Mutational analysis of a minibinder against a DUF3006 protein

The target is a DUF3006 domain-containing protein from Cystobacterineae.

Target sequence: MTKHTQAPQQATLDRIEDDVAVLVVDGREVTKPLASLPSGVREGDVLDLETLTVNPEATEMLRGQVRAARQRAKKGKTPPPGDFDL

Starting binder sequence: QNLSKRARIYKKAKKKWKKTVKEFLNKKLSIEALTSELFKLDKIFEKHKLPDRLMLDFLKDFEKLEKILKNQ

Modelled complex:
Amino acid sequence: MTKHTQAPQQATLDRIEDDVAVLVVDGREVTKPLASLPSGVREGDVLDLETLTVNPEATEMLRGQVRAARQRAKKGKTPPPGDFDL
Amino acid sequence: QNLSKRARIYKKAKKKWKKTVKEFLNKKLSIEALTSELFKLDKIFEKHKLPDRLMLDFLKDFEKLEKILKNQ
């Protein structure tokens, strides 16, 4: 029960290819057998690496943080000419 | 193969972002150009379905740089 504070051992499930789950931990891709994860995992879930279980609150907090940060960065700004016309 | 391709795309994007930030801090790049690079980065993440958590790091950097500019 020890370490909520310093060891954010969480991973994002980036994608599932065949029987292999691709996780990202601190910017590094880590592969695990899909069977070693709980059934029902989906791409985009945040998992607790210690228990290998989905953390739904962390998943939603992350998505909210990204959404809010995108809005703050883009709010009231016009994309520069030419760079956005890709 | 897809795994290493996505990792290479992320690493390239991160390296380019660090260079862009350095140029901004050295006053060789405007805030508008920095914003353009952030928008390009966000598009790369969407096209290649890179994880939102990694995009959050770049967004936080941008906010800090904006605040540094306002305080100077």

All structures and binding effects described here are computed predictions, not measurements.

The first design carries D52Q and R53K in binder helix 3, where Asp52 contacts target Val66 and forms a salt bridge with target Arg70, and Arg53 rests on target Leu62. With these mutations, the binder is predicted to bind less strongly. No reliable complex emerges, possibly because an acid facing a basic target helix is lost.

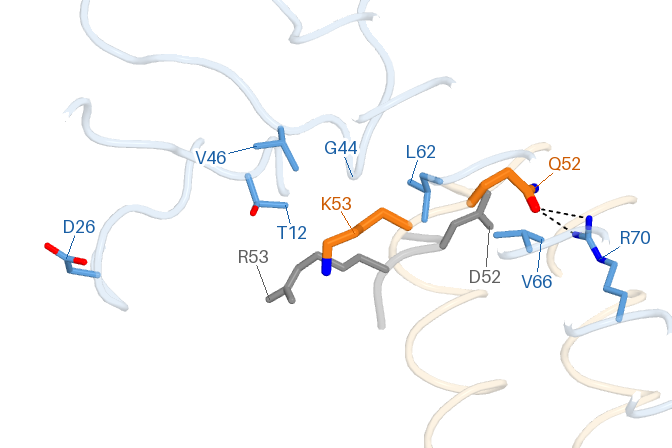
D52Q and R53K near target Leu62, Val66 and Arg70, with old side chains gray, new ones orange and target residues blue. Throughout, dashed lines are the polar contacts of just the one model drawn; the text follows the consensus of the predictions, so the two can differ.

R6K, K40N and E63D alter binder Arg6, near the like-charged target Arg15; Lys40, which has no stable contact; and Glu63, which pairs with target Arg72. This form is modelled to grip about as tightly and is not kept. Lys6 pairs with target Glu43 while the shorter Asp63 loses its partner, so the effects may cancel.

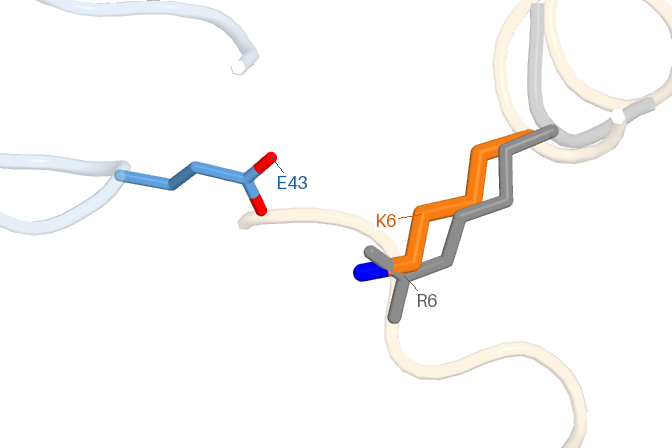
R6K beside target Glu43, with the old binder superposed on the new pose.

K43R and F62Y change binder Lys43, which grazes target Phe84, and Phe62, which lies against target Ala73. Given these mutations, binding is expected to improve, and this becomes the working design. The pose shifts: Arg43 contacts target Pro80 and hydrogen-bonds to the backbone of target Pro81, while Tyr62 keeps its packing and hydrogen-bonds to target Lys77. Either new bond could contribute.

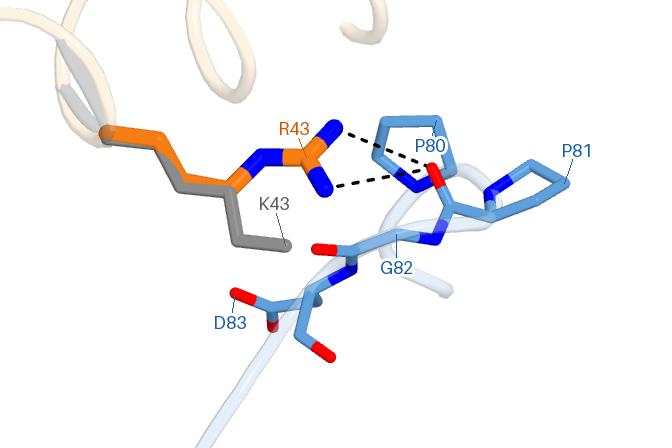
K43R beside target Pro80 to Asp83, with the old binder superposed on the new pose.

F39N, Y62R and E66R replace binder Phe39, which packs against target Lys74, Lys77, Pro79 and Pro80, and both Tyr62 and Glu66, polar partners of target Lys77. Predicted affinity declines sharply. The binder cannot be placed reliably, plausibly because aromatic packing is lost and two arginines would face a lysine.

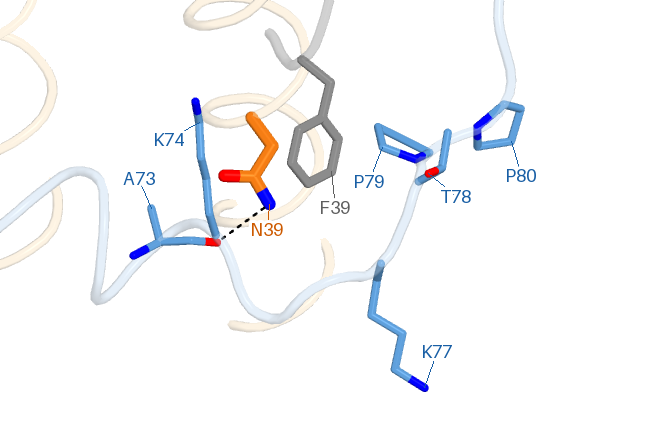
F39N among target Lys74, Lys77, Pro79 and Pro80.

D52Q and L56V alter two binder residues that touch target Val66, with Asp52 also bridging to target Arg70. The modelled grip is much looser than before. No dependable pose results; a shorter, β-branched valine, less suited to a helix, may compound the loss of charge.

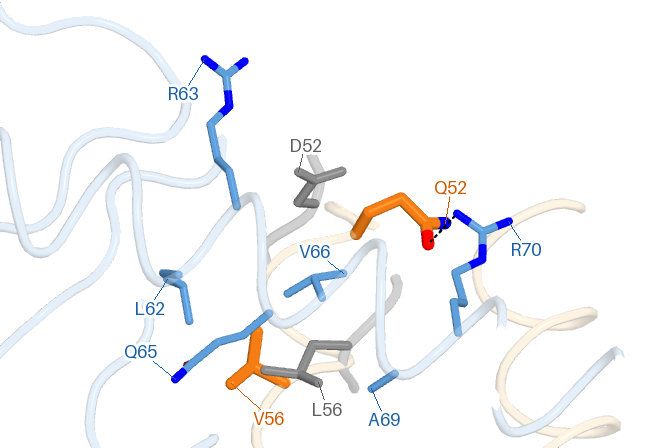
D52Q and L56V near target Val66 and Arg70.

F39V and R53M replace binder Phe39, set against target Lys74 and the following loop, and Arg53, which touches target Thr12 and Leu62 and pairs with target Asp14. So mutated, the binder is predicted to bind far less strongly. Its placement is uncertain. Valine probably cannot cover the ring's packing surface, although neither mutation is tested alone.

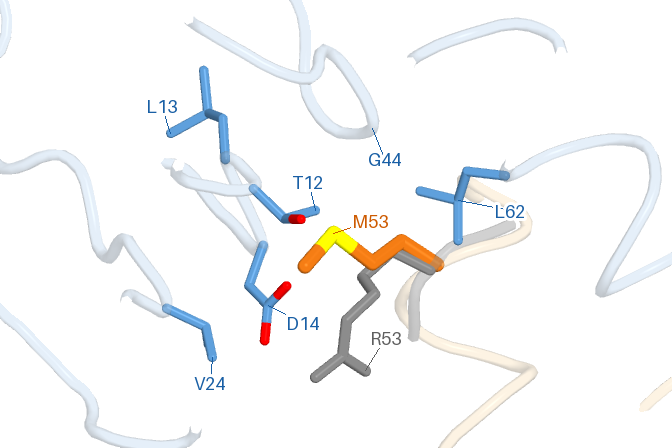
R53M near target Thr12, Asp14 and Leu62, superposed on the earlier pose.

Y62R and E66D change binder Tyr62 and Glu66, which hold target Lys77 by a hydrogen bond and a salt bridge, respectively. This form is computed to grip less tightly. Neither new residue keeps a stable contact, perhaps because the lysine repels arginine and lies beyond aspartate's reach.

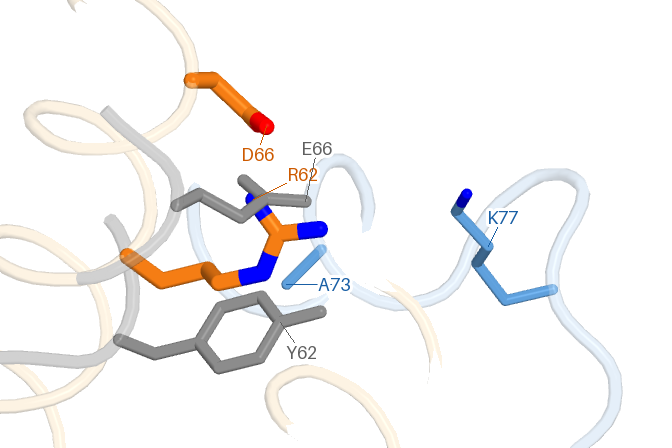
Y62R and E66D near target Ala73 and Lys77.

K11T and D42Y replace binder Lys11, paired with target Glu17, and Asp42, paired with target Arg70 and Lys74. Given these mutations, binding is expected to be greatly diminished. No convincing complex forms, and a bulky, neutral ring seems a poor substitute for an acid between two basic side chains.

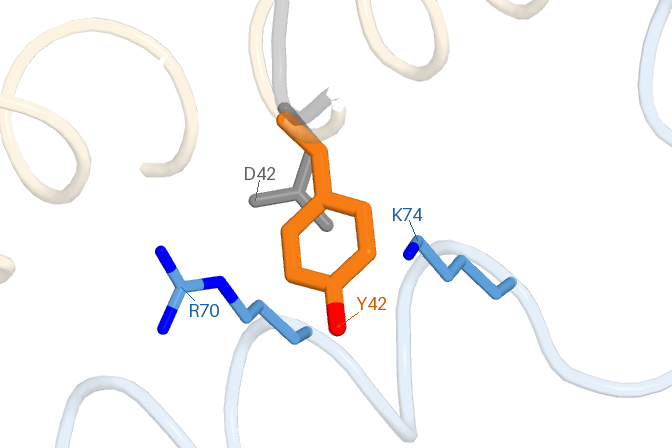
D42Y beside target Arg70 and Lys74, superposed on the earlier pose.

F39L, D42Y and Y62M alter binder Phe39, Asp42 and Tyr62, which together engage the target stretch from Arg70 to Pro80. Predicted affinity falls steeply. The pose is unresolved, probably reflecting the combined loss of aromatic packing, salt bridges and a hydrogen bond.

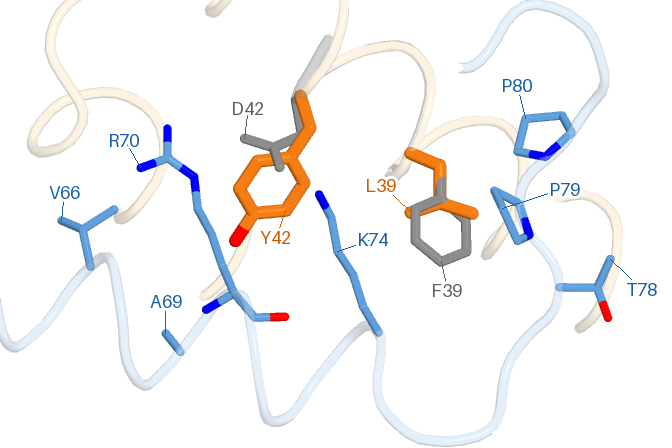
D42Y and F39L near target Arg70, Lys74 and Pro79, superposed on the earlier pose.

K19R, R43K and E46K change binder Lys19 and Glu46, both without stable contacts, and Arg43, on target Pro80 and Pro81. The predicted grip is about as tight as before, and the mutations are not kept. Lys43 bonds to the backbone of target Asp83, perhaps making up for the arginine's lost contacts, while Lys46 approaches the like-charged target Arg70 and Lys74.

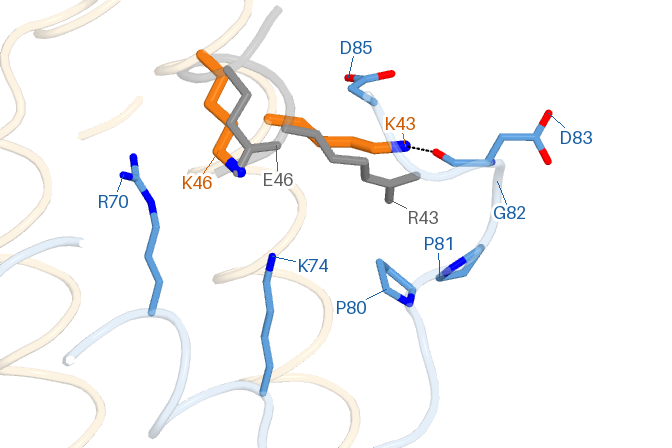
R43K and E46K near target Arg70, Lys74 and Asp83.

A7F, L56W and D57Y change binder Ala7, which brushes target Ile16; Leu56, on target Val66; and Asp57, near the like-charged target Asp14. With these mutations, the binder is predicted to bind far less strongly. No reliable pose is found, suggesting that crowding by large rings outweighs any relief of repulsion.

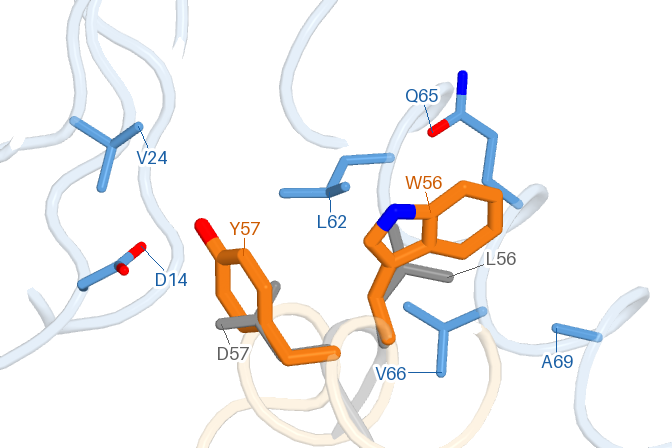
L56W and D57Y near target Asp14 and Val66, superposed on the earlier pose.

L3M, Y10N and I44V replace binder Tyr10, which lies on target Arg15, and Leu3 and Ile44, which lack stable contacts. This form is modelled to grip much more tightly and becomes the working design. Met3 touches target Glu17, Asn10 hydrogen-bonds to the side chain and backbone of target Asp14, and Val44 meets target Phe84, Asp85 and Leu86. Binder helix 1 gains packing on target Arg15 and Leu86, and these gains apparently outweigh the salt bridges lost by binder Asp52 and Arg53.

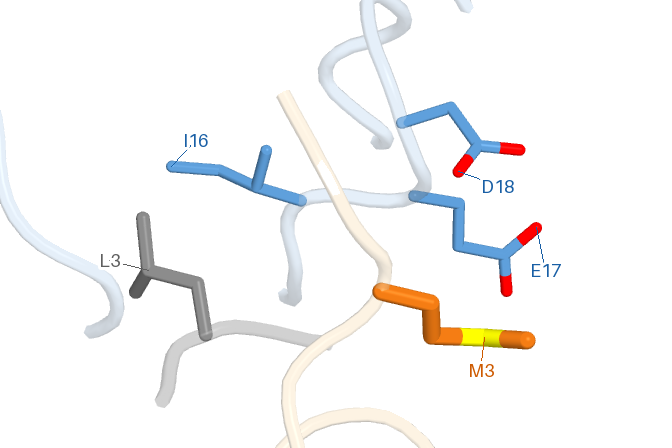
L3M near target Ile16, Glu17 and Asp18, with the old binder superposed on the new pose.

K11E, K12Y and P51L alter binder Lys11, on target Arg15 and Glu17; Lys12, on target Leu86; and Pro51, on target Asp14. Binding is expected to be greatly diminished. Leu51 keeps its contact, but Glu11 and Tyr12 disengage and Asn10 loses its hydrogen bonds. Repulsion between Glu11 and target Glu17 may unseat helix 1.

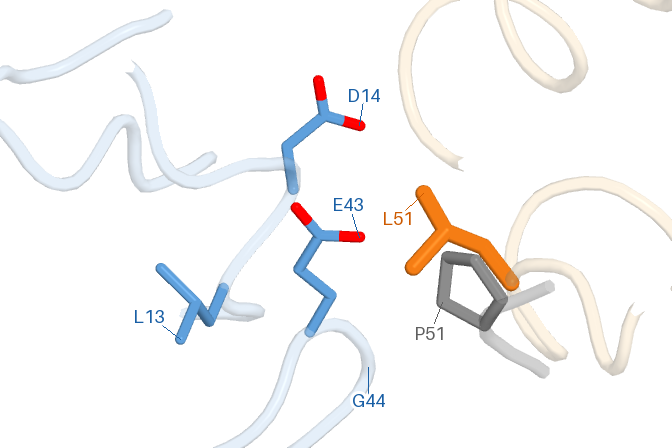
P51L near target Asp14 and Glu43.

E46A and L59M change binder Glu46, now paired with target Arg70, and Leu59, on target Ala69 and Arg70. Predicted affinity holds about steady, and the working design stands. Met59 preserves the packing while Ala46 loses contact, suggesting that this salt bridge is dispensable.

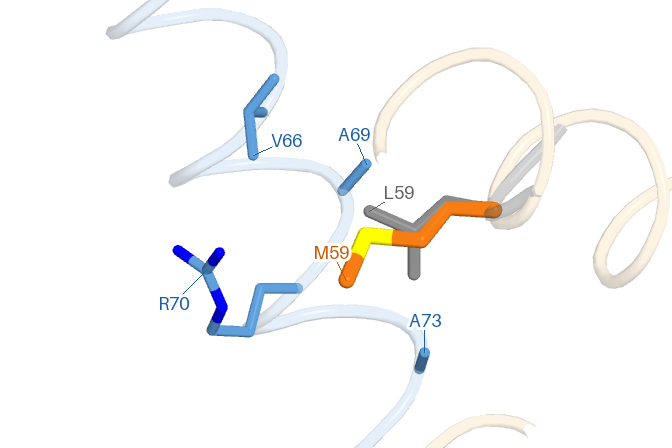
L59M beside target Ala69 and Arg70.

N10Y and V44I revert binder Asn10, bonded to target Asp14, and Val44, against the target's C-terminal tail. The modelled grip is much looser. Neither restored residue holds a contact, and helix 1 loses packing on target Arg15 and Leu86. Tyrosine may be too large to reproduce asparagine's close hydrogen bonding.

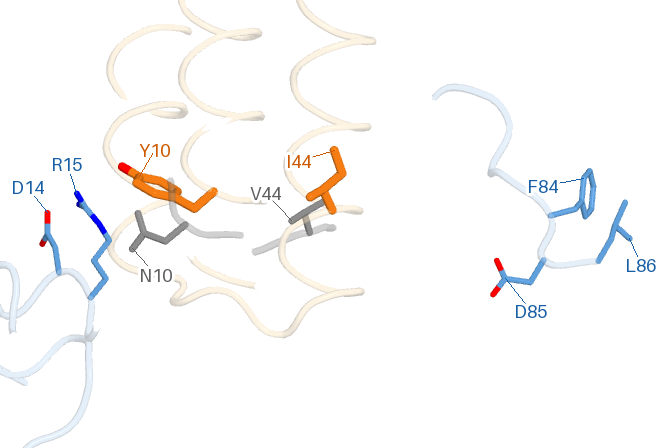
N10Y and V44I near target Asp14, Arg15 and Phe84 to Leu86.

R53Q and M55A alter binder Arg53, on target Thr12 and Leu62, and Met55, on target Val66. With these mutations, the binder is predicted to bind more strongly, and both join the working design. The smaller side chains keep the same partners, so the contacts do not explain the gain.

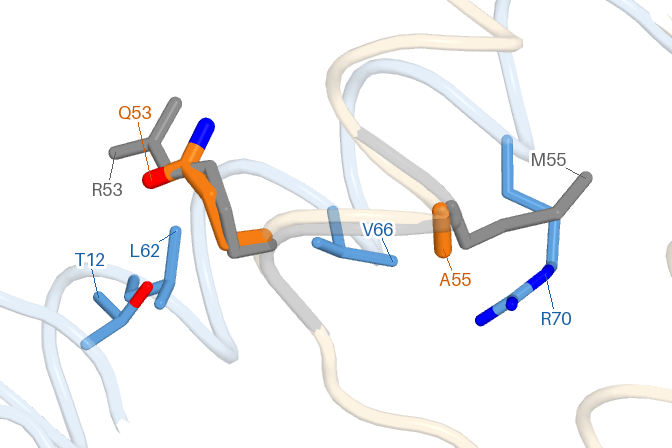
R53Q and M55A near target Thr12, Leu62 and Val66.

L38E and E63K replace binder Leu38, which grazes target Ala73, and Glu63, paired with target Arg72. This form is computed to grip far less tightly. No trustworthy pose remains; Glu38 may put charge in a nonpolar setting, and Lys63 would face a like charge.

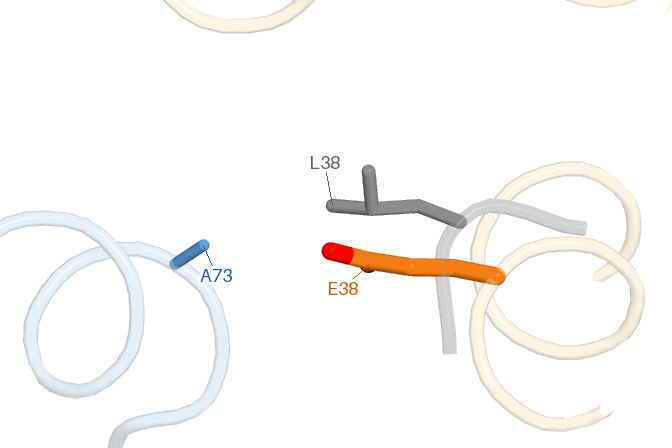
L38E beside target Ala73, superposed on the earlier pose.

Q1H, N2H and K11L change binder Gln1 and Asn2, which respectively brush and hydrogen-bond to target Asp18, and Lys11, on target Arg15 and Glu17. Binding is expected to be essentially unaltered, and the mutations are dropped. His1 packs against target Asp18, which His2 only skims. Leu11 stays on target Arg15, suggesting that packing can suffice here without the salt bridge.

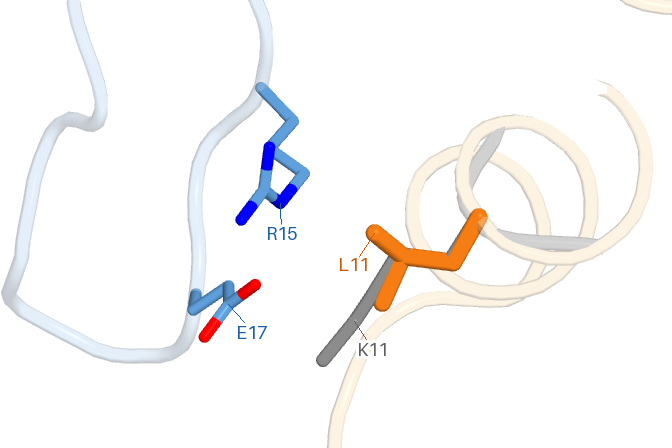
K11L near target Arg15 and Glu17.

K12R and V44I alter binder Lys12, on target Leu86, and Val44, on target Phe84 to Leu86. Predicted affinity holds about steady, and neither is kept. Both new residues still touch the tail, although binder Ile9, Lys47 and His48 lose contacts there. Isoleucine at position 44 thus seems tolerable, pointing to N10Y as the main cause of the double reversion's decline.

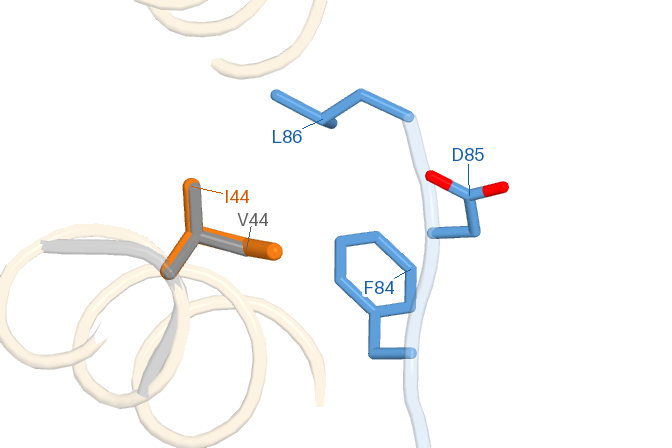
V44I beside target Phe84, Asp85 and Leu86.

The best design carries L3M, Y10N, K43R, I44V, R53Q, M55A and F62Y. It has a confidently modelled interface and is predicted to bind far more strongly than the starting binder.

Final binder sequence: QNMSKRARINKKAKKKWKKTVKEFLNKKLSIEALTSELFKLDRVFEKHKLPDQLALDFLKDYEKLEKILKNQ

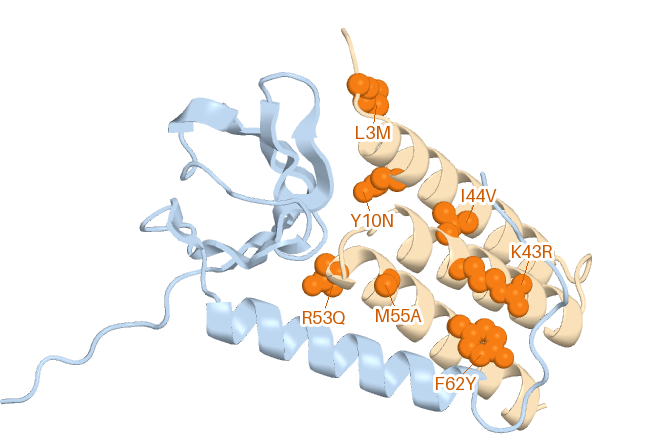
The final complex, with the target pale blue, the binder pale orange and mutated side chains as orange spheres.

The predictions favor binder acids at positions 42, 52, 63 and 66, facing the target's basic stretch from Arg63 to Lys77, together with aromatic rings at 39 and 62. They also favor a compact hydrogen-bonding residue, asparagine, at binder position 10 against target Asp14, an aliphatic residue at 44 against the target's tail, and a basic one at 43 that reaches the loop backbone. Binder Gln53 and Ala55 are favored as a pair, while positions 46 and 59 tolerate some change. Since mutations are made in groups, individual roles remain inferences, but the predictions disfavor charge reversal at binder positions 11, 63 and 66, tyrosine at 10 or 42, loss of the rings at 39 and 62, and large aromatics placed together at 7, 56 and 57.